# Designing an antibody Fv against a Trichoplax PH domain-containing protein

Target sequence: MEESGNSHKEGWLYKRHSNFVAHKWKKLWFRLKDTKLYYGESEQDLIKSLELEGCELAESSIDKKEFCFCIKPHKSKRIYYIHACNRDDQNEWMQAICFAKATGNTTDQSQACIIQ

Starting Fv, numbered sequentially along each chain: VH: EVQLVESGPALVKPTQTLTLTCSFSGFSLEDYGVAVSWIRQPPGKALEWLALIFHEDGKTYITYSSSLKTRLTISKDTSKSQVVLTMTNMDPVDTATYYCARNIHNEEQDSSWADLWGRGTLVTVSS VL: QPVLTQPPSASGTPGQRVTISCSGSSSNIGSYHVSWYQQVPGTAPKLLIYGNNNRPSGVPDRFSGSKSATSASLAISGLQSEDEADYYCAARDISGTVSNVFGGGTKLTVL

Structure prediction before any mutation:
């Protein structure tokens, strides 16, 4: 049916959440399916999502967090900051997101998904 | 329609406690990235921020002006769409127009702004 | 003394460009976005600029904002008589407990 690994990936990540007095990194379950990244408090409660098609994806050093990356959805001023548990996990997530953000542009080289 | 309206006494005697209510409609304090704040303005003088209250993950959060913290209490009643400010030991220098405002938070910059203001209510502190 | 410093007054003639400065520190403007409010005498403040340089719906494009280091500036081009008002900058401040701070305000007179 759908490709494993590139069209579906899920697991725990930490997402930066900020409010009127402070910011914190909140542990959330993420599920990548097709061009959407779903997330929530648990794998049974994924009530939020963001569209990956045409997004900007980059590594980030915000808050001096290791294994951090950011996603800026297309036509949005909001930037999502996410960090993984280790470098390999970060690379796997960024690679999966990079493939998902491709809009079907057949002139995209695989290097269009080069992270960093 | 999104609105905020301040209500409370127009006249307060020195040493009395002022209680002001902000009644709002068209949004909820349980909405993401939303807060209510109080600001005052003495006649002919600058705006002075007093307090801010918001809701997140089942908890209520509050911050106060450091210079007035010991005199201020802010609370909310989400079911009534109201925020209440109490200020103790009023003095003639506290005569001002009191505003409530809706604040919006920007996650990227950890910043906020007051995108909607009430019309204000003048409180005079006089014998 | 306000944490954010603005000139107490400014003036211009119709059609001219005027600017209003707002000086802060690394604990506020240096770290956080600036917003600007217009207050016509006898009325409540109205949001004019947010996020340093964004205009909400209904604000004419002759109003613009900018930020550099710990200072911000509001510019009004094509000055009109209805622009006569008080103007306040604001930002989050973390020099103590987290708070919001306003500038002292600038009274703009259209001559």
């Amino acid at each position: 049916m759908e490709e494993s690994g590139n069209s579906h990936k899920e697991g725990w990540l930490y997402k930066r959440h900020s409010n009127f007095v402070a910011h914190k990194w909140k542990k959330l379950w993420f599920r990548l399916k097709d061009t959407k990244l779903y997330y929530g408090e648990s794998e049974q409660d994924l009530i939020k999502s963001l569209e990956l098609e045409g997004c900007e994806l980059a590594e980030s050093s915000i808050d001096k967090k290791e294994f951090c990356f950011c996603i800026k959805p297309h036509k949005s001023k909001r930037i999502y900051y996410i960090h993984a548990c280790n470098r390999d996990d970060q690379n796997e997530w960024m690679q999966a997101i990079c493939f998902a953000k491709a809009t079907g542009n057949t002139t995209d080289q695989s290097q269009a998904c080069i992270i960093q | 329609e999104v609105q905020l309206v301040e209500s409370g006494p127009a006249l307060v005697k020195p040493t009395q406690t002022l209680t002001l209510t902000c009644s709002f409609s068209g949004f909820s304090l349980e909405d993401y990235g939303v807060a209510v704040s109080w600001i005052r303005q003495p006649p002919g003088k600058a705006l002075e921020w007093l307090a801010l209250i918001f809701h997140e993950d089942g908890k209520t959060y509050i911050t106060y002006s450091s210079s007035l913290k010991t005199r201020l209490t802010i609370s909310k009643d989400t079911s009534k769409s109201q925020v209440v400010l109490t200020m103790t030991n009023m003095d003639p220098v506290d005569t001002a127009t009191y505003y409530c405002a809706r604040n919006i938070h920007n996650e990227e910059q950890d910043s906020s702004w007051a995108d909607l203001w009430g019309r204000g209510t003048l409180v005079t502190v006089s014998s | 003394q306000p944490v954010l410093t603005q000139p107490p007054s400014a003036s211009g003639t119709p059609g001219q460009r005027v600017t209003i400065s707002c000086s802060g520190s690394s604990s506020n403007i240096g770290s956080y976005h600036v917003s600007w409010y217009q207050q016509v005498p006898g009325t409540a403040p109205k949001l004019l600029i947010y996020g340093n340089n964004n205009r909400p719906s209904g604000v004419p494009d002759r109003f613009s904002g900018s930020k550099s280091a710990t200072s911000a500036s509001l510019a009004i081009s094509g000055l009109q008589s209805e622009d006569e008002a008080d103007y306040y900058c604001a930002a989050r401040d973390i020099s103590g407990t987290v708070s919001n701070v306003f500038g002292g305000g600038t009274k703009l007179t259209v001559l």

All structures and binding outcomes here come from prediction, not measurement.

## Variant 1

Problem: How does a variant with heavy-chain E56N and N106I and light-chain R92F compare with the starting baseline in predicted affinity?

Solution: It falls far short, with no reliable pose. In the baseline, heavy-chain E56 hydrogen-bonds to target H17 and N19, and light-chain R92 to the backbone of target N19 and F20. Phenylalanine's side chain cannot make such bonds, though no mutation is isolated.

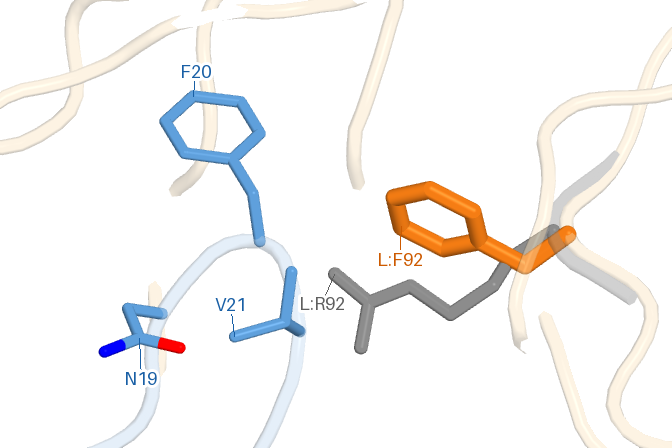
Light-chain R92F overlaid on the earlier pose, with the old side chain gray, the new orange, and target N19, F20 and V21 blue. Throughout, dashed lines are the polar contacts of just the one model drawn; the description keeps to bonds found in a majority of the models.

## Variant 2

Problem: Would heavy-chain F54W with light-chain V98I be expected to raise or lower binding?

Solution: Lower it, most likely, and the pose is uncertain. Both original residues rest against target V21, with heavy-chain F54 also covering N19 and F20. Larger side chains may crowd this patch.

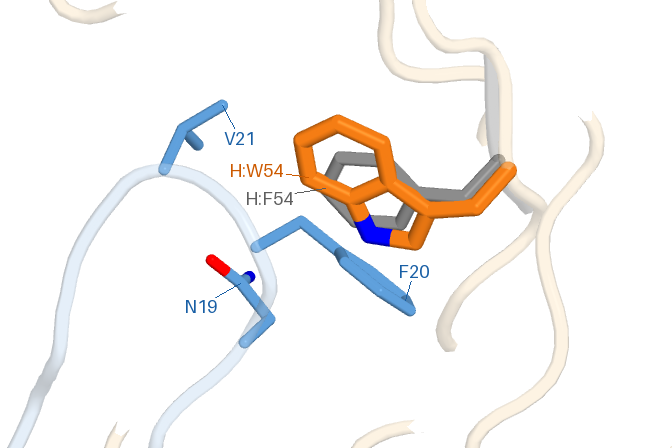
Heavy-chain F54W overlaid on the earlier pose, beside target N19, F20 and V21.

## Variant 3

Problem: Does heavy-chain G33L help, hurt or leave binding unchanged?

Solution: It helps in the prediction and joins the baseline. Glycine grazes target F20, and leucine only grazes S18 and F20, so the contacts do not explain the gain.

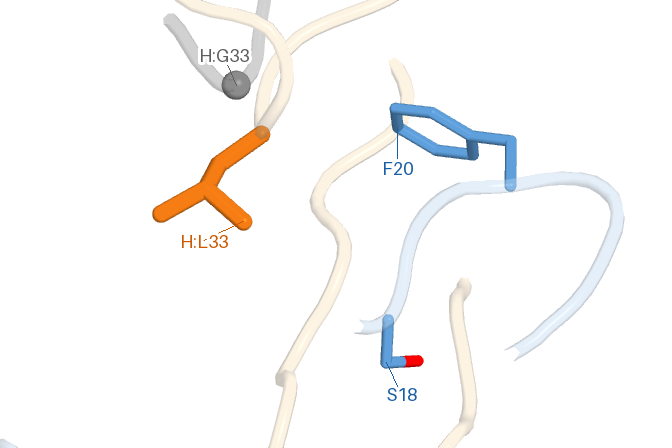
Heavy-chain G33L beside target S18 and F20.

## Variant 4

Problem: Would heavy-chain E56K with E107I make a stronger or weaker candidate?

Solution: Much weaker, the model suggests, with no dependable pose. Lysine cannot accept hydrogen bonds as heavy-chain E56 can near target H17 and N19, and isoleucine cannot keep heavy-chain E107's salt bridge to target R78.

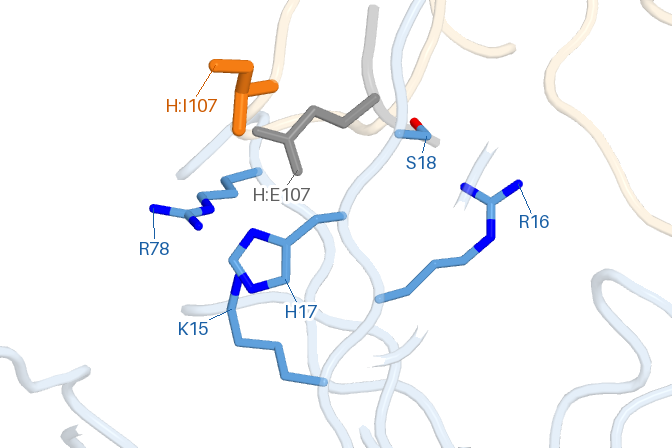
Heavy-chain E107I near target R16, S18 and R78.

## Variant 5

Problem: How does heavy-chain E107W with D110T compare with the baseline?

Solution: Predicted affinity is far lower, and the placement is unreliable. The original carboxylates pair with target R78 and R16 respectively, so removing both may cost too much charge complementarity.

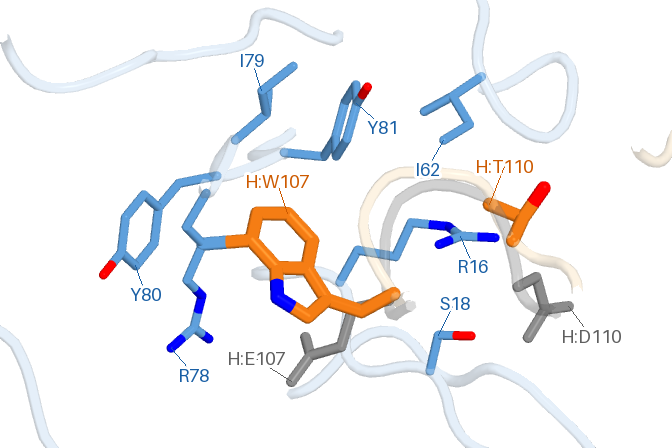
Heavy-chain E107W and D110T near target R16, S18 and R78.

## Variant 6

Problem: Should heavy-chain D57L with H105K raise or lower binding?

Solution: The prediction is lower. Heavy-chain position 57 loses only a faint contact with target K26. Lysine at 105 still lies against target N19 and F20, but trades histidine's hydrogen bonds to S18 and the N19 backbone for one to the S18 backbone, perhaps a poorer fit.

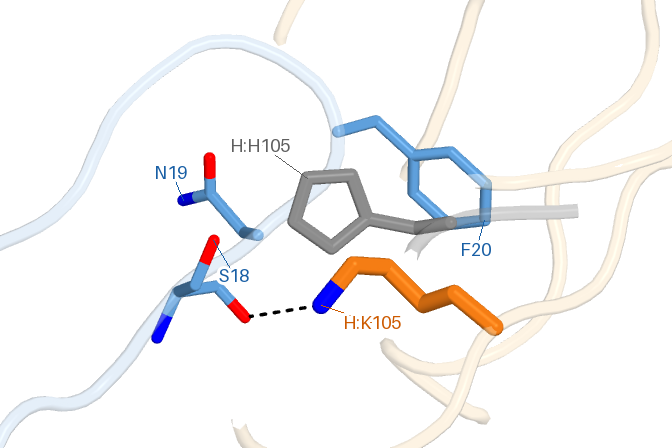
Heavy-chain H105K beside target S18, N19 and F20.

## Variant 7

Problem: Is heavy-chain D110E with light-chain R92I and V98P helpful, harmful or neutral?

Solution: Harmful to predicted binding, with the pose in doubt. Glutamate keeps the charge facing target R16 but reaches farther. Isoleucine forfeits arginine's bonds to the target backbone, and proline may reshape the loop touching target V21.

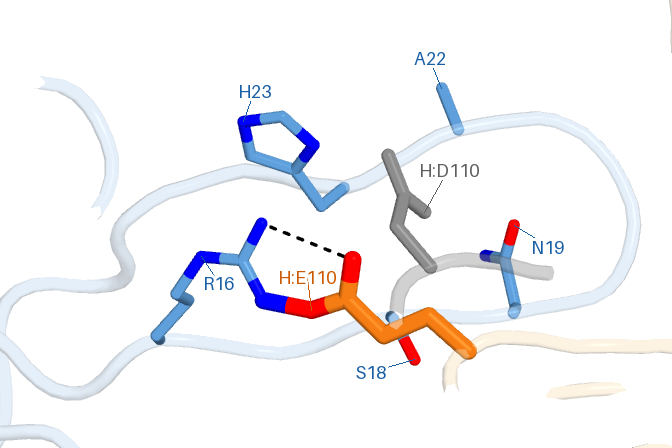
Heavy-chain D110E near target R16, S18 and H23.

## Variant 8

Problem: Is a variant with heavy-chain N103L and D110A a stronger or weaker candidate?

Solution: Much stronger in the model, and it becomes the baseline. Leucine keeps asparagine's contact with target F20 and plausibly suits that ring better. Alanine still touches target H23 but gives up the R16 salt bridge and the hydrogen bonds to S18 and H23. Heavy-chain Y32 and D57 newly engage target R78 and K48 respectively. Neither mutation can be credited alone.

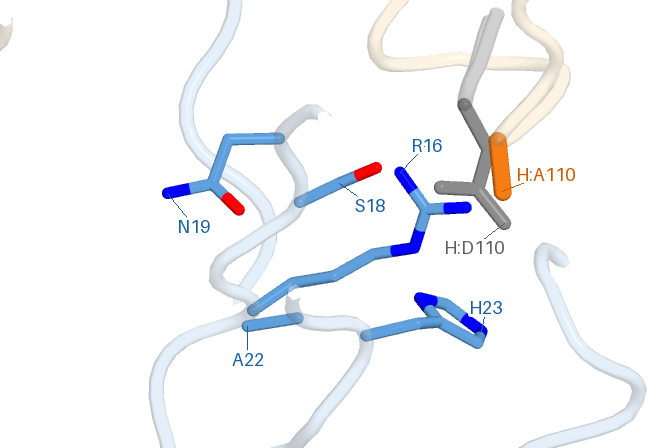
Heavy-chain D110A near target R16, S18 and H23.

## Variant 9

Problem: How does heavy-chain A35N with L103A measure up to the baseline?

Solution: It is predicted to fall far short, with no trustworthy pose. Both original residues touch target F20. Adding polarity at one and shrinking the other probably spoils the ring's hydrophobic pocket.

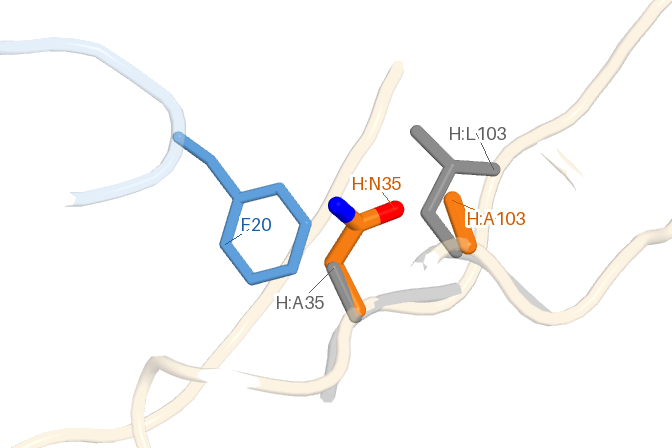
Heavy-chain A35N and L103A overlaid on the earlier pose, around target F20.

## Variant 10

Problem: Would heavy-chain L52I with E107W raise or lower expected binding?

Solution: Lower it sharply. Isoleucine still meets target F20. Tryptophan keeps the backbone hydrogen bond to target R16 and leans on R78, but the salt bridge disappears, as does heavy-chain Y32's hydrogen bond to R78. Lost charge pairing is a plausible cause.

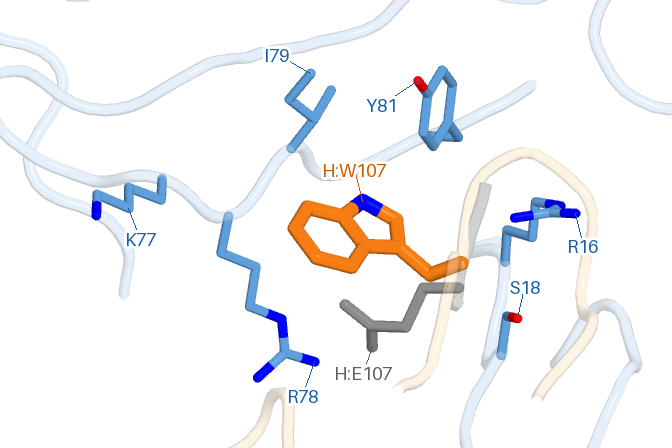
Heavy-chain E107W near target R16, S18 and R78.

## Variant 11

Problem: Do heavy-chain Y32F, L52F and A110N together help or hurt?

Solution: They help predicted binding, and all three carry forward. Heavy-chain F32 stays against target R78 without tyrosine's hydrogen bond, and heavy-chain F52 covers target V21 as well as F20. Asparagine restores hydrogen bonds to target S18 and H23 without a charge. Their separate contributions are unknown.

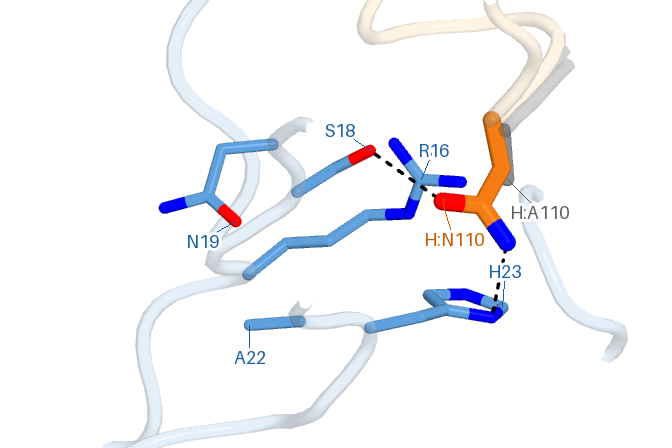
Heavy-chain A110N near target S18 and H23.

## Variant 12

Problem: Would heavy-chain L33G with H105F give a stronger or weaker candidate?

Solution: Far weaker, by prediction. Glycine loses the contact leucine now makes with target N19. Phenylalanine covers target S18, N19 and F20 as histidine does, but lacks its hydrogen bonds, suggesting that ring shape alone may not suffice.

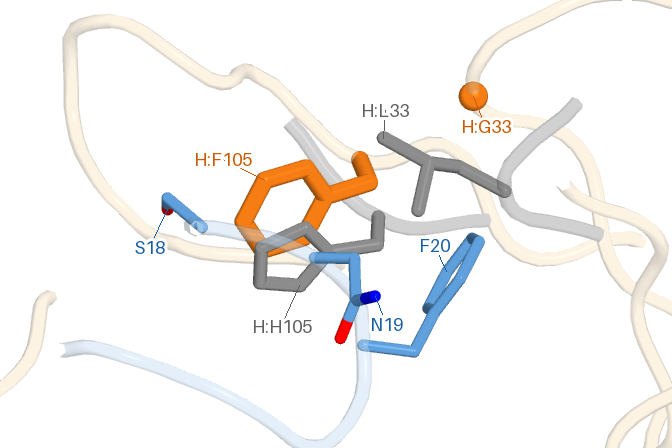
Heavy-chain H105F and L33G beside target S18, N19 and F20.

## Variant 13

Problem: Where does a variant with heavy-chain F32D, V34S and L103V stand against the baseline?

Solution: Below it in predicted affinity, even though aspartate forms a salt bridge with target R78. Serine loses a marginal contact with target F20, while the shorter valine at 103 retains one. Heavy-chain F52 also leaves target V21, so looser hydrophobic packing may outweigh the new charge pair.

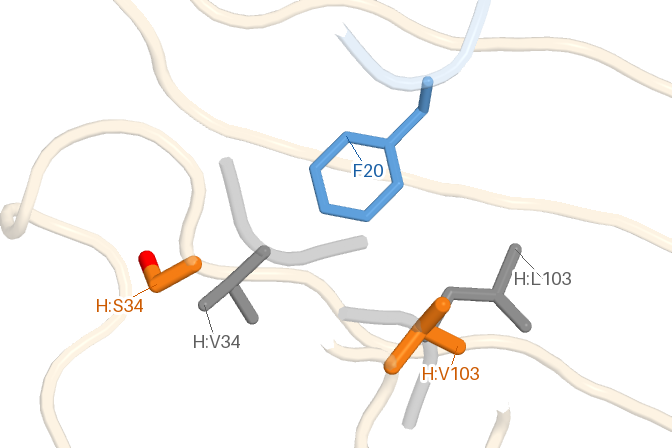
Heavy-chain L103V and V34S around target F20.

## Variant 14

Problem: Is heavy-chain E56N alone expected to raise or lower binding?

Solution: Lower it greatly. Glutamate hydrogen-bonds to target H17 and N19, whereas asparagine merely brushes N19. Heavy-chain E107 and N110 also lose bonds to target S18 and H23 respectively. Glutamate's reach or charge seems to anchor this region.

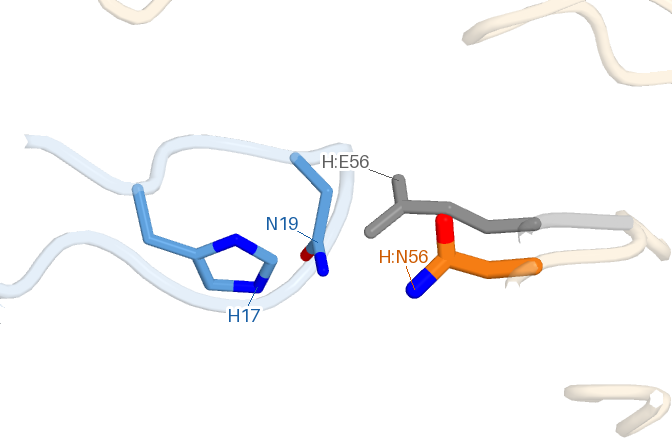
Heavy-chain E56N beside target H17 and N19.

## Variant 15

Problem: Are heavy-chain L33S, D57Q and I104N together helpful, harmful or neutral?

Solution: Very harmful in the model, leaving no convincing pose. The two hydrophobic residues near target N19 and F20 turn polar, and glutamine cannot keep aspartate's salt bridge to target K48. Any of these could contribute.

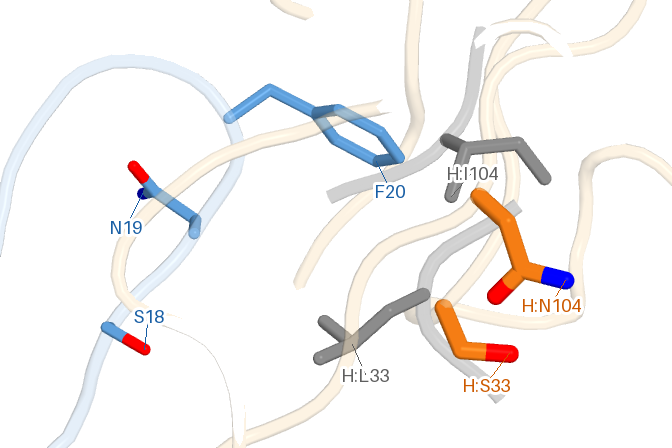
Heavy-chain L33S and I104N near target S18, N19 and F20.

## Variant 16

Problem: Does heavy-chain F54L make a stronger or weaker candidate?

Solution: Much weaker, the prediction says, with no reliable placement. Phenylalanine spans target N19, F20 and V21, and leucine lacks its broad, flat face. Since the tryptophan variant also fares worse, albeit with a second mutation, both size and shape probably matter.

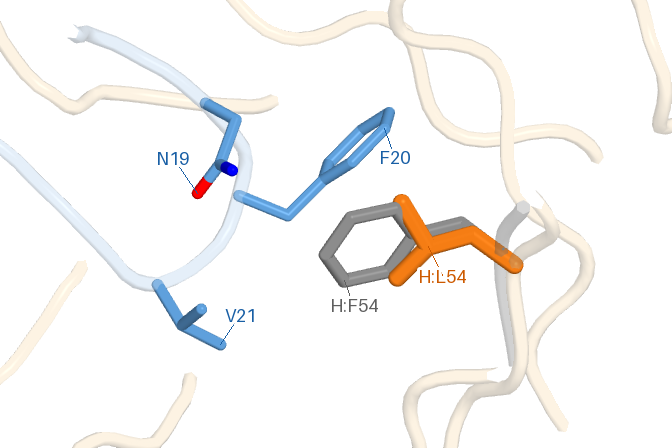
Heavy-chain F54L overlaid on the earlier pose, beside target N19, F20 and V21.

## Variant 17

Problem: How does heavy-chain E56N with N110G compare with the baseline?

Solution: Expected affinity is far lower, and the pose is uncertain. Glycine has no side chain to bond with target S18 and H23, but E56N is already damaging alone, so glycine's share is unclear.

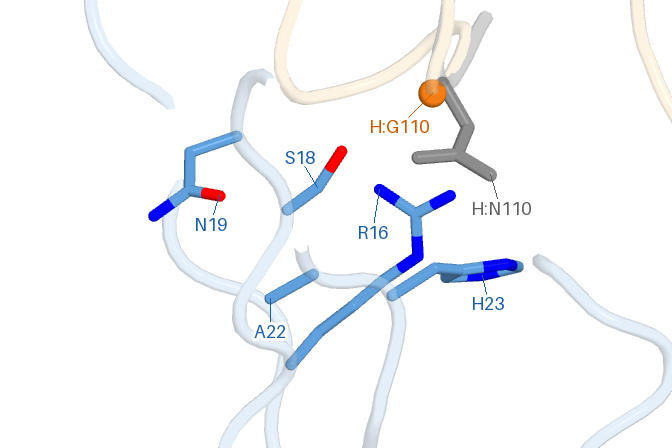
Heavy-chain N110G overlaid on the earlier pose, near target S18 and H23.

## What this target wants from a binder

The best design is variant 11, carrying heavy-chain Y32F, G33L, L52F, N103L and D110N. It has a confidently modelled interface and far better predicted binding than the start.

Its sequence: VH: EVQLVESGPALVKPTQTLTLTCSFSGFSLEDFLVAVSWIRQPPGKALEWLAFIFHEDGKTYITYSSSLKTRLTISKDTSKSQVVLTMTNMDPVDTATYYCARLIHNEEQNSSWADLWGRGTLVTVSS VL: QPVLTQPPSASGTPGQRVTISCSGSSSNIGSYHVSWYQQVPGTAPKLLIYGNNNRPSGVPDRFSGSKSATSASLAISGLQSEDEADYYCAARDISGTVSNVFGGGTKLTVL

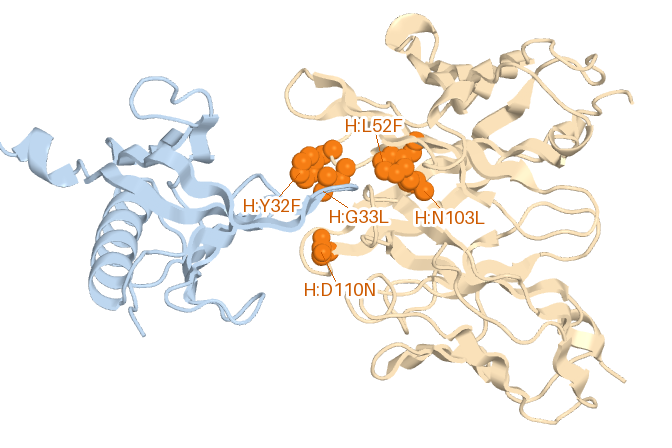
The final complex, with the target pale blue, the binder pale orange and side chains that differ from the start as orange spheres.

The predictions favor a hydrophobic pocket for target F20 and V21, built from heavy-chain A35, F52, F54 and L103, with heavy-chain L33 alongside target N19. Around it they favor hydrogen-bonding side chains: heavy-chain E56 for target H17 and N19, heavy-chain H105 for S18 and N19, heavy-chain N110 for S18 and H23, and light-chain R92 for the N19 and F20 backbone. Acidic heavy-chain E107 and D57 complement target R78 and K48, while a salt bridge to R16 appears dispensable.

The clearest mutations to avoid are heavy-chain E56N and F54L, each tested alone. Combined mutations also argue, less directly, against shrinking the pocket's side chains, making them polar, or replacing heavy-chain H105, heavy-chain E107 or light-chain R92.